A binder for this site on an SDR family oxidoreductase from Actinomycetes faces a mixed chemical problem. Acidic and basic side chains lie among aliphatic and aromatic ones, many of them on loops. Covering the nonpolar groups is favorable, but each polar group that loses its water needs a new partner.

The target sequence is: MAPPGGRVHERGPRPGLHGDLPRRLRGLTRTERDARSRRTNATHERNEPTQRTNRRRGGVVTEQLVDLTGKIVVVTGAAQGQGAEHARLCARLGARVVLTDLEASAVRAVADEIGPAALGLALDVGSENAWREVMEEVRERFGRVDVLVNNAAAYRKVPLAELSEKELLTTLQINLVGPVLGIKAVTPLMSEHGGSVINISSTAGLNGYEGGLAYSASKFGLRGASRSAAKELGPLGIRVNCICPGPIDTAMISEETRSGGGAVAHLPIPRPGRPAEVSALVAFLASDAGSYCTGQDFVVDGGQTA

The starting design, a 69-residue minibinder, is: STEVTKISDEIRVYYDDNGQRFVLYAPPDADTDDVAERIRVEYDEDGNKQILYQDDDGDDDDIILYQYI

Predicted complex (target, then binder):
């Protein structure tokens, strides 16, 4: 029987702050076409799974709250699981999506399934050179980034006595340094128009648990980094927020947990969350509907941390 | 058999029978077939599946296996 995997997704919230406007981050020019004119004047059929925001049907305009039409969205850890679902939802809402992952072939397969709105690229988030290379390709193709979803992460449950310095540093490099490198890398492509950075933390970033020291340290640290970045980048119109999922139904969890037992039995909503339930927050924070949210934690955990 | 794929000098990827992905950090010149033969499956006290790397020479500190989320 598969072991219960749902305990890995614990976390919590944090406060928001402001930062000064760095003048040098505003050097990007508009070399990419802006899709705004398509949003308001489009009257023709489309093959893409475009949301119905601003679509006309019988002369009635139906406005939708969450609309990503014309946005360029970068998602890390997008070859599977929650990251793939974030990318799929953003594309269905009208975004052009750059899916990234360690495995080029795996992430390109997901991009192919999404279709022409998607591009798959290899990326080791722990490598500053890899971020630079990916962002150069994004710059050449799109000229801008509107949303960064820092979803890639590594986890291993390990007793303190067995946790080596090398493992601790590797976990921090992927889960904390990686997102910071991502924020640095996208800022030049984001600063002219503003944008949204969404860092996937965890309820393990809000509470500690036995065997989770490195993971929790990384996810707590990510919330701190997010608040600092929100303050510094706010004057550029760049928002930075964390999502803190609880236990989420992925291939990692046991059937007992999936059916409402084990680690989720005591939750106010006694089941694991679905990837789409996390993706809904990603899409909200990515969209203009989230335009006043920055420097905050958005917990989606079935009440685990209440 | 265990299928391990090299991604970079130190990074290998392994998928278990359920399709769960694991990332191994191994020495740059480690033979991928040798790495694959040393992967073992254990269950911890909570019943969670763990994929471990077993080194015949006891030099396990250089190999780290992660679930990549």
């Amino acid at each position: 029987m598969a072991p219960p995997g749902g305990r890995v997704h614990e976390r919590g919230p944090r406060p928001g702050l402001h930062g000064d406007l760095p003048r040098r981050l505003r050097g990007l020019t508009r070399t990419e076409r802006d899709a705004r004119s398509r949003r308001t004047n489009a009257t023709h059929e489309r093959n893409e799974p475009t949301q119905r925001t601003n679509r006309r049907r019988g002369g009635v305009v139906t406005e939708q709250l969450v609309d990503l039409t014309g946005k360029i969205v970068v998602v890390t850890g997008a070859a599977q699981g929650q990251g793939a679902e974030h990318a799929r939802l953003c594309a269905r809402l009208g975004a052009r999506v750059v899916l990234t992952d360690l495995e080029a072939s795996a992430v390109r397969a997901v991009a192919d399934e999404i279709g022409p709105a998607a591009l798959g690229l290899a990326l080791d988030v722990g490598s500053e050179n890899a971020w630079r290379e990916v962002m150069e390709e994004v710059r050449e193709r799109f000229g801008r980034v509107d949303v960064l979803v820092n979803n890639a992460a590594a986890y291993r449950k390990v007793p303190l006595a067995e946790l080596s310095e090398k493992e601790l540093l590797t976990t921090l490099q992927i889960n904390l340094v990686g997102p910071v490198l991502g924020i640095k890398a996208v800022t030049p492509l984001m600063s002219e128009h503003g944008g949204s950075v969404i860092n996937i933390s965890s309820t393990a970033g809000l509470n500690g648990y036995e065997g989770g020291l490195a993971y929790s340290a990384s996810k707590f640290g990510l919330r701190g980094a997010s608040r600092s970045a929100a303050k510094e980048l706010g004057p550029l119109g760049i928002r930075v927020n964390c999502i803190c999922p609880g236990p989420i139904d992925t291939a990692m969890i046991s059937e007992e947990t999936r059916s409402g037992g084990g680690a989720v039995a005591h939750l106010p909503i006694p089941r694991p969350g679905r990837p789409a339930e996390v993706s809904a927050l990603v899409a909200f924070l990515a969209s203009d509907a989230g335009s006043y949210c920055t420097g905050q934690d958005f917990v989606v955990d079935g009440g685990q941390t209440a | 058999s265990t299928e391990v794929t090299k991604i970079s000098d130190e990074i290998r990827v392994y998928y278990d029978d359920n399709g769960q992905r694991f990332v191994l950090y191994a020495p740059p010149d480690a033979d991928t077939d040798d790495v694959a033969e040393r992967i073992r499956v254990e269950y911890d006290e909570d019943g969670n599946k763990q994929i471990l790397y077993q080194d015949d020479d006891g030099d396990d500190d250089d190999i780290i296996l992660y679930q990549y989320i």

Every structure and outcome here reflects a computational prediction of the interface, and none is a laboratory measurement.

At the start, the binder's second and third strands meet target Asp101, Leu102 and Glu103. On its sixth strand, Gln67 and Ile69 form backbone hydrogen bonds with target Tyr155 and Ala153. Each variant is made from the best binder so far, called the working design, and compared with it.

The Ile7Met substitution is predicted to compromise binding. Ile7, on the binder's first strand, only grazes target Leu102 and Glu103, yet with methionine the binder has no reliable placement. Such light contact does not explain the loss, though the β-branched isoleucine may help hold the strand in shape. Ile7 stays.

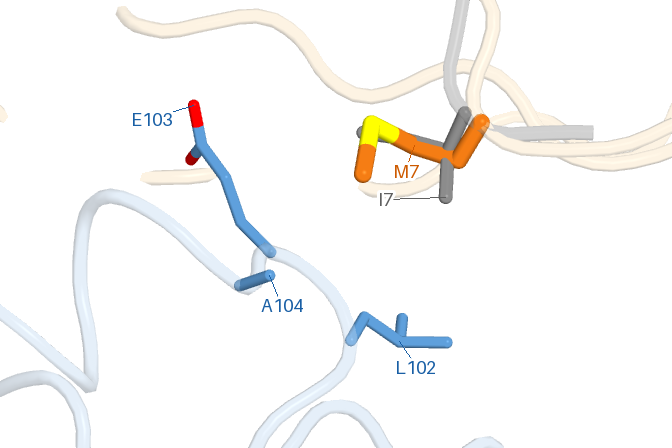
Ile7Met is shown with the old side chain in gray, the new one in orange, and target Leu102, Glu103 and Ala104 in blue. Here and below, any dashes link polar atoms that lie close in one sampled model; the text follows the consensus of the predictions, so the two can differ.

The Arg21Lys substitution reduces predicted affinity for the target. From the binder's third strand, Arg21 forms salt bridges with target Asp101 and Glu103, whereas the lysine variant yields no dependable complex. Both residues are positive, so the difference probably lies in geometry: the broad guanidinium group of arginine can span neighboring carboxylates more readily than the amino group of lysine. Arginine is retained.

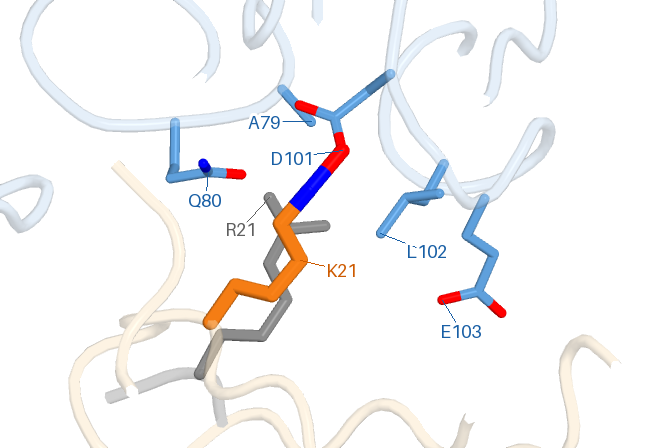
Arg21Lys is shown beside target Gln80, Asp101, Leu102 and Glu103.

After Tyr15Asp, the binder is expected to lose affinity relative to the working design. Tyr15, on its second strand, lies against target Glu103 and hydrogen-bonds to it. With aspartate, no convincing bound arrangement emerges. The likely cause is that the substitution removes the ring and brings a negative charge toward an acidic loop, and it is discarded.

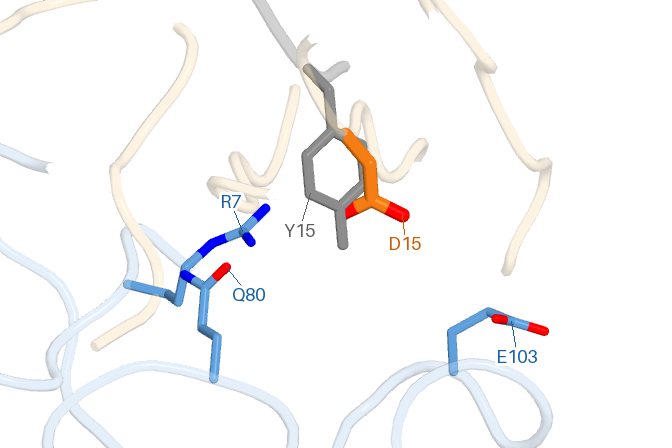
Tyr15Asp is shown with target Arg7, Gln80 and Glu103.

In the prediction, Asn48Lys/Tyr68Asp appears to weaken binding. Binder Asn48, on the fifth strand, has no persistent partner. Binder Tyr68, on the sixth, rests against target Leu102 and Ala152 and makes a backbone hydrogen bond to target Gln80. The variant cannot be placed with confidence. Trading an aromatic ring for a carboxylate beside nonpolar residues is a plausible cause, but the two effects cannot be separated, and neither substitution is kept.

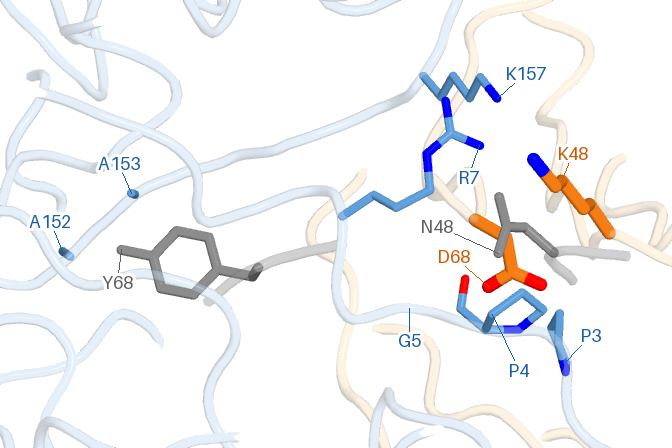
The Asn48Lys/Tyr68Asp variant is laid onto the earlier design's pose, with target residues including Pro3, Pro4, Arg7, Ala152 and Lys157.

The Asn18Asp/Asn48Met pair greatly enhances predicted affinity. Neither binder asparagine has a steady contact beforehand. Afterward, Asp18, in a binder loop, just brushes target Ala251, while Met48 packs against target Met252. The binder also shifts, so that its Tyr43 meets target Ser254, its Gly47 pairs backbone to backbone with the same serine, and its Glu45 forms a salt bridge with target Lys157.

A flexible nonpolar side chain at position 48 may draw this part of the binder onto the target, although neither substitution is tested alone. Both enter the working design.

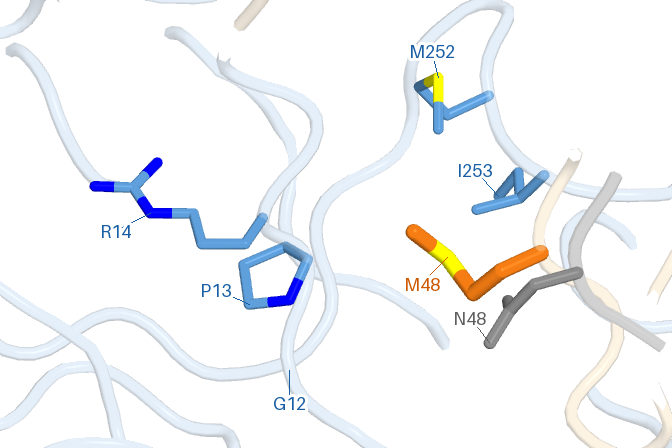
Asn48Met is shown with the old binder laid onto the new pose, near target Pro13, Arg14, Met252 and Ile253.

After Gln67Phe, the binder shows a computed gain in affinity over the working design. Both residues at this sixth-strand position make the backbone hydrogen bond to target Tyr155 and lie against target Tyr155 and Met252. A phenyl ring presumably suits those aromatic and thioether neighbors better than a polar amide does.

The pose adjusts as well. Binder Val13, Tyr43 and Asp44 gain contact with target Glu103, Ile253 and Lys157, respectively, while the losses include a salt bridge between binder Asp46 and target Lys157. Phe67 is carried forward.

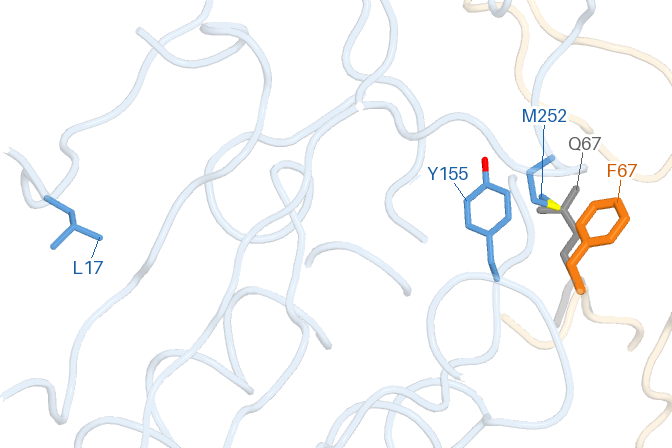
Gln67Phe is shown with target Leu17, Tyr155 and Met252.

Arg21Gln appears, as modelled, to compromise binding. Glutamine offers a hydrogen bond to target Asp101 in place of arginine's salt bridges to Asp101 and Glu103. The pose moves, and binder Tyr15 no longer packs against target Glu103. Together with the lysine result, this suggests that the acidic loop favors both the charge and the shape of arginine, which remains in place.

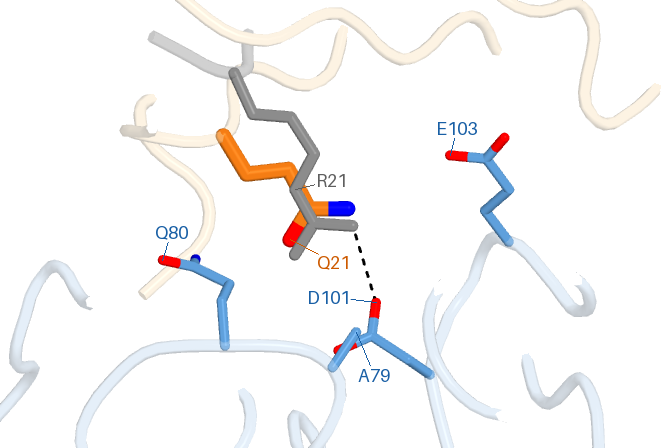
Arg21Gln is shown with target Ala79, Gln80, Asp101 and Glu103.

The Tyr25Arg substitution enhances modelled affinity for the target. On the binder's third strand, tyrosine touches Thr170 and Ile174 of a target helix, whereas arginine keeps only Thr170. Elsewhere, binder Thr5 gains a hydrogen bond and packing with target Glu103, binder Gln20 returns to target Met252, and a close approach of like charges between binder Glu45 and target Glu210 disappears. Binder Ile11 and Val23 lose contact with target Leu102.

Arg25 forms no salt bridge with the target, so the benefit may come from these indirect adjustments. It joins the working design.

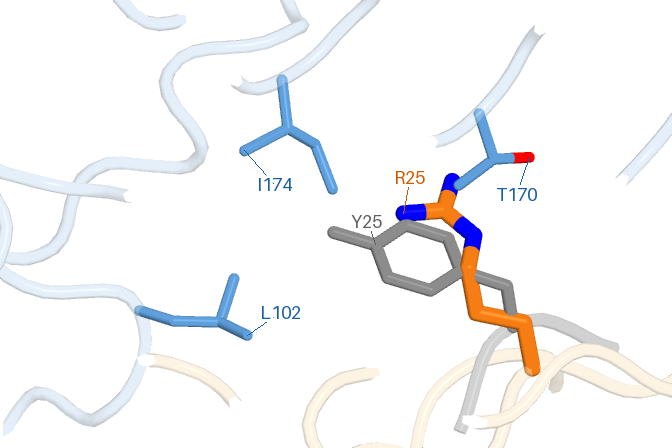
Tyr25Arg is shown with target Leu102, Thr170 and Ile174.

After Asp46Arg/Leu65Asn, the binder is predicted to suffer a large loss of affinity. In a binder loop, Asp46 lies against target Arg7, while its replacement meets target Met1 and Tyr209. Binder position 65, on the sixth strand, only skims target Arg156 and Glu167 with either residue. The pose shifts, and binder Thr5 and Val13 part from target Glu103. Charge reversal near an arginine could be responsible, as could the poor strand-forming tendency of asparagine. Both substitutions are dropped.

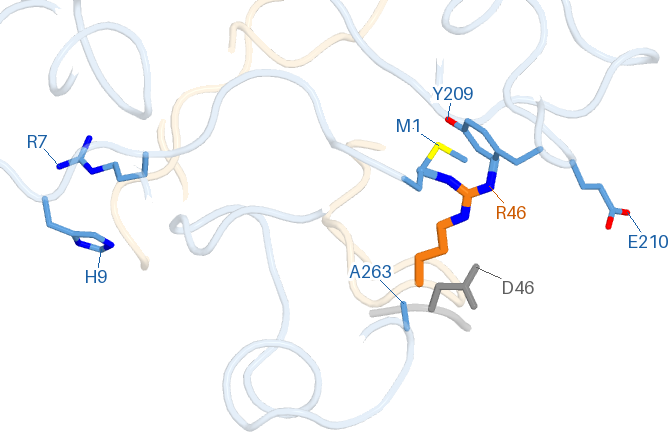
Asp46Arg is shown with target residues including Met1, Arg7, Tyr209 and Glu210.

Ala36Leu appears to be neutral for predicted binding. This position in the binder's helix makes no lasting target contact with either residue, so the added nonpolar bulk probably has nothing to cover. The pose shifts and binder Ile51 leaves target Arg156, without clear consequence. The working design keeps alanine.

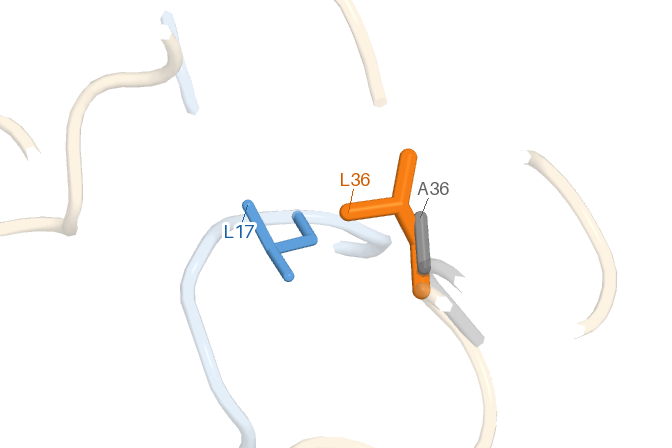
Ala36Leu is shown with target Leu17, the old binder laid onto the new pose.

The Asp44Tyr substitution reduces computed affinity. Asp44, on the binder's fourth strand, both packs against target Lys157 and forms a salt bridge with it. Tyrosine preserves only the packing, and the neighboring binder Glu45 loses its own bridge to that lysine. Charge pairing seems to matter more here than a larger surface, and Asp44 stays.

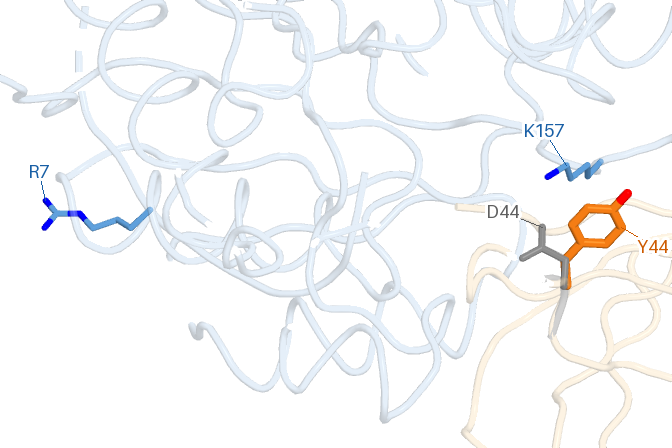
Asp44Tyr is shown with target Arg7 and Lys157.

After Tyr43Phe, the binder is expected to roughly match the working design in affinity. Either ring, projecting from the fourth strand, lies against target Ile253 and Ser254, which suggests that the hydroxyl group contributes little. With no clear gain, tyrosine is kept.

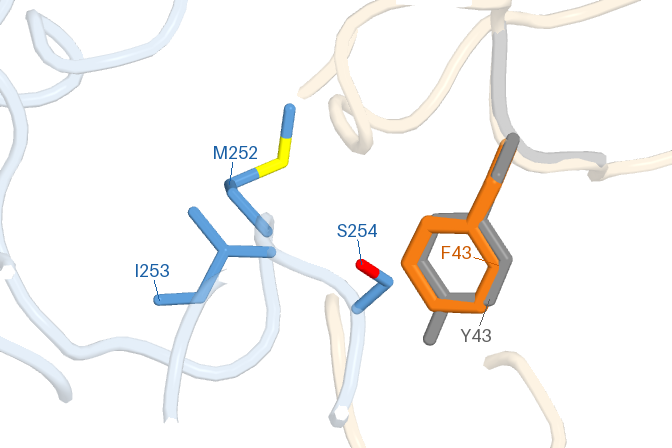
Tyr43Phe is shown with target Met252, Ile253 and Ser254.

Gln20Met appears to leave modelled binding about the same. Glutamine, on the binder's third strand, contacts target Met252, and methionine reaches target Ala251 as well. However, binder Lys49 loses its hydrogen bond to the Ala251 backbone, and binder Ile69 loses contact with target Tyr155 and Tyr215. The gains and losses may cancel, and the substitution is not adopted.

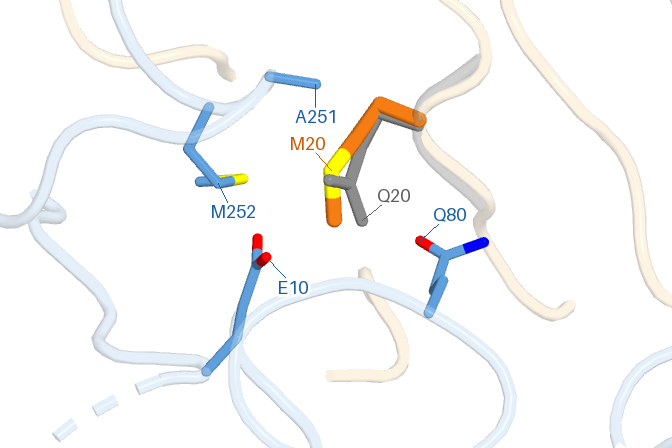
Gln20Met is shown with target Glu10, Gln80, Ala251 and Met252.

The Met48His/Asp62Pro pair sharply reduces predicted affinity. In the working design, Met48 nestles among target Pro3, Pro4, Tyr155 and Met252, whereas histidine makes only glancing contact with target Met252 and Ile253. In a binder loop, Asp62 forms a salt bridge with target Lys166, and proline has no steady contact. Binder Thr5 and Val13 also lose hold of target Glu103. Either the lost nonpolar packing or the lost ion pair could account for the decline, and neither substitution is kept.

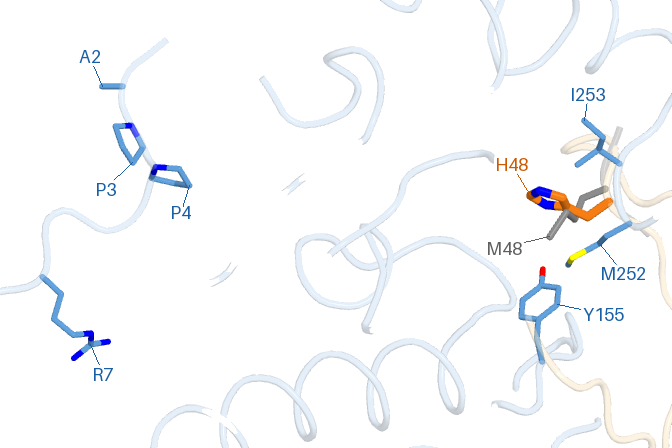
Met48His is shown with target residues including Pro3, Pro4, Tyr155, Met252 and Ile253.

The best design overall carries Asn18Asp/Tyr25Arg/Asn48Met/Gln67Phe. Its interface is modelled with confidence, and it is predicted to bind far better than the starting design.

Its sequence is: STEVTKISDEIRVYYDDDGQRFVLRAPPDADTDDVAERIRVEYDEDGMKQILYQDDDGDDDDIILYFYI

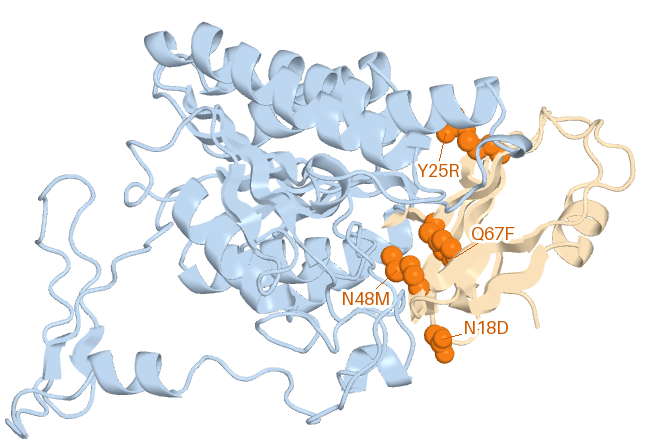
The final complex is shown with the target in pale blue, the binder in pale orange, and the side chains that differ from the start as orange spheres.

The predictions favor a binder that matches each patch of this target with its own chemistry. At target Asp101 and Glu103, they favor arginine at binder position 21, supported by Tyr15 and, nearby, Ile7. Opposite target Lys157 they favor acidic side chains, supplied by binder Asp44 and Glu45. Binder Asp46 and Asp62 likewise face target Arg7 and Lys166, although their value is inferred only from paired substitutions.

Around target Tyr155 and Met252, the preference is for nonpolar side chains: phenylalanine at binder position 67 and probably methionine at 48. Backbone hydrogen bonds from binder positions 47, 49, 67 and 69 frame this patch. Arginine is preferred to tyrosine at binder position 25 for less certain reasons, while positions 20, 36 and 43 tolerate the alternatives tried. The predictions argue against replacing binder Arg21 even with lysine, putting aspartate in place of the ring that faces target Glu103, or removing the acidic partners of the target's basic residues.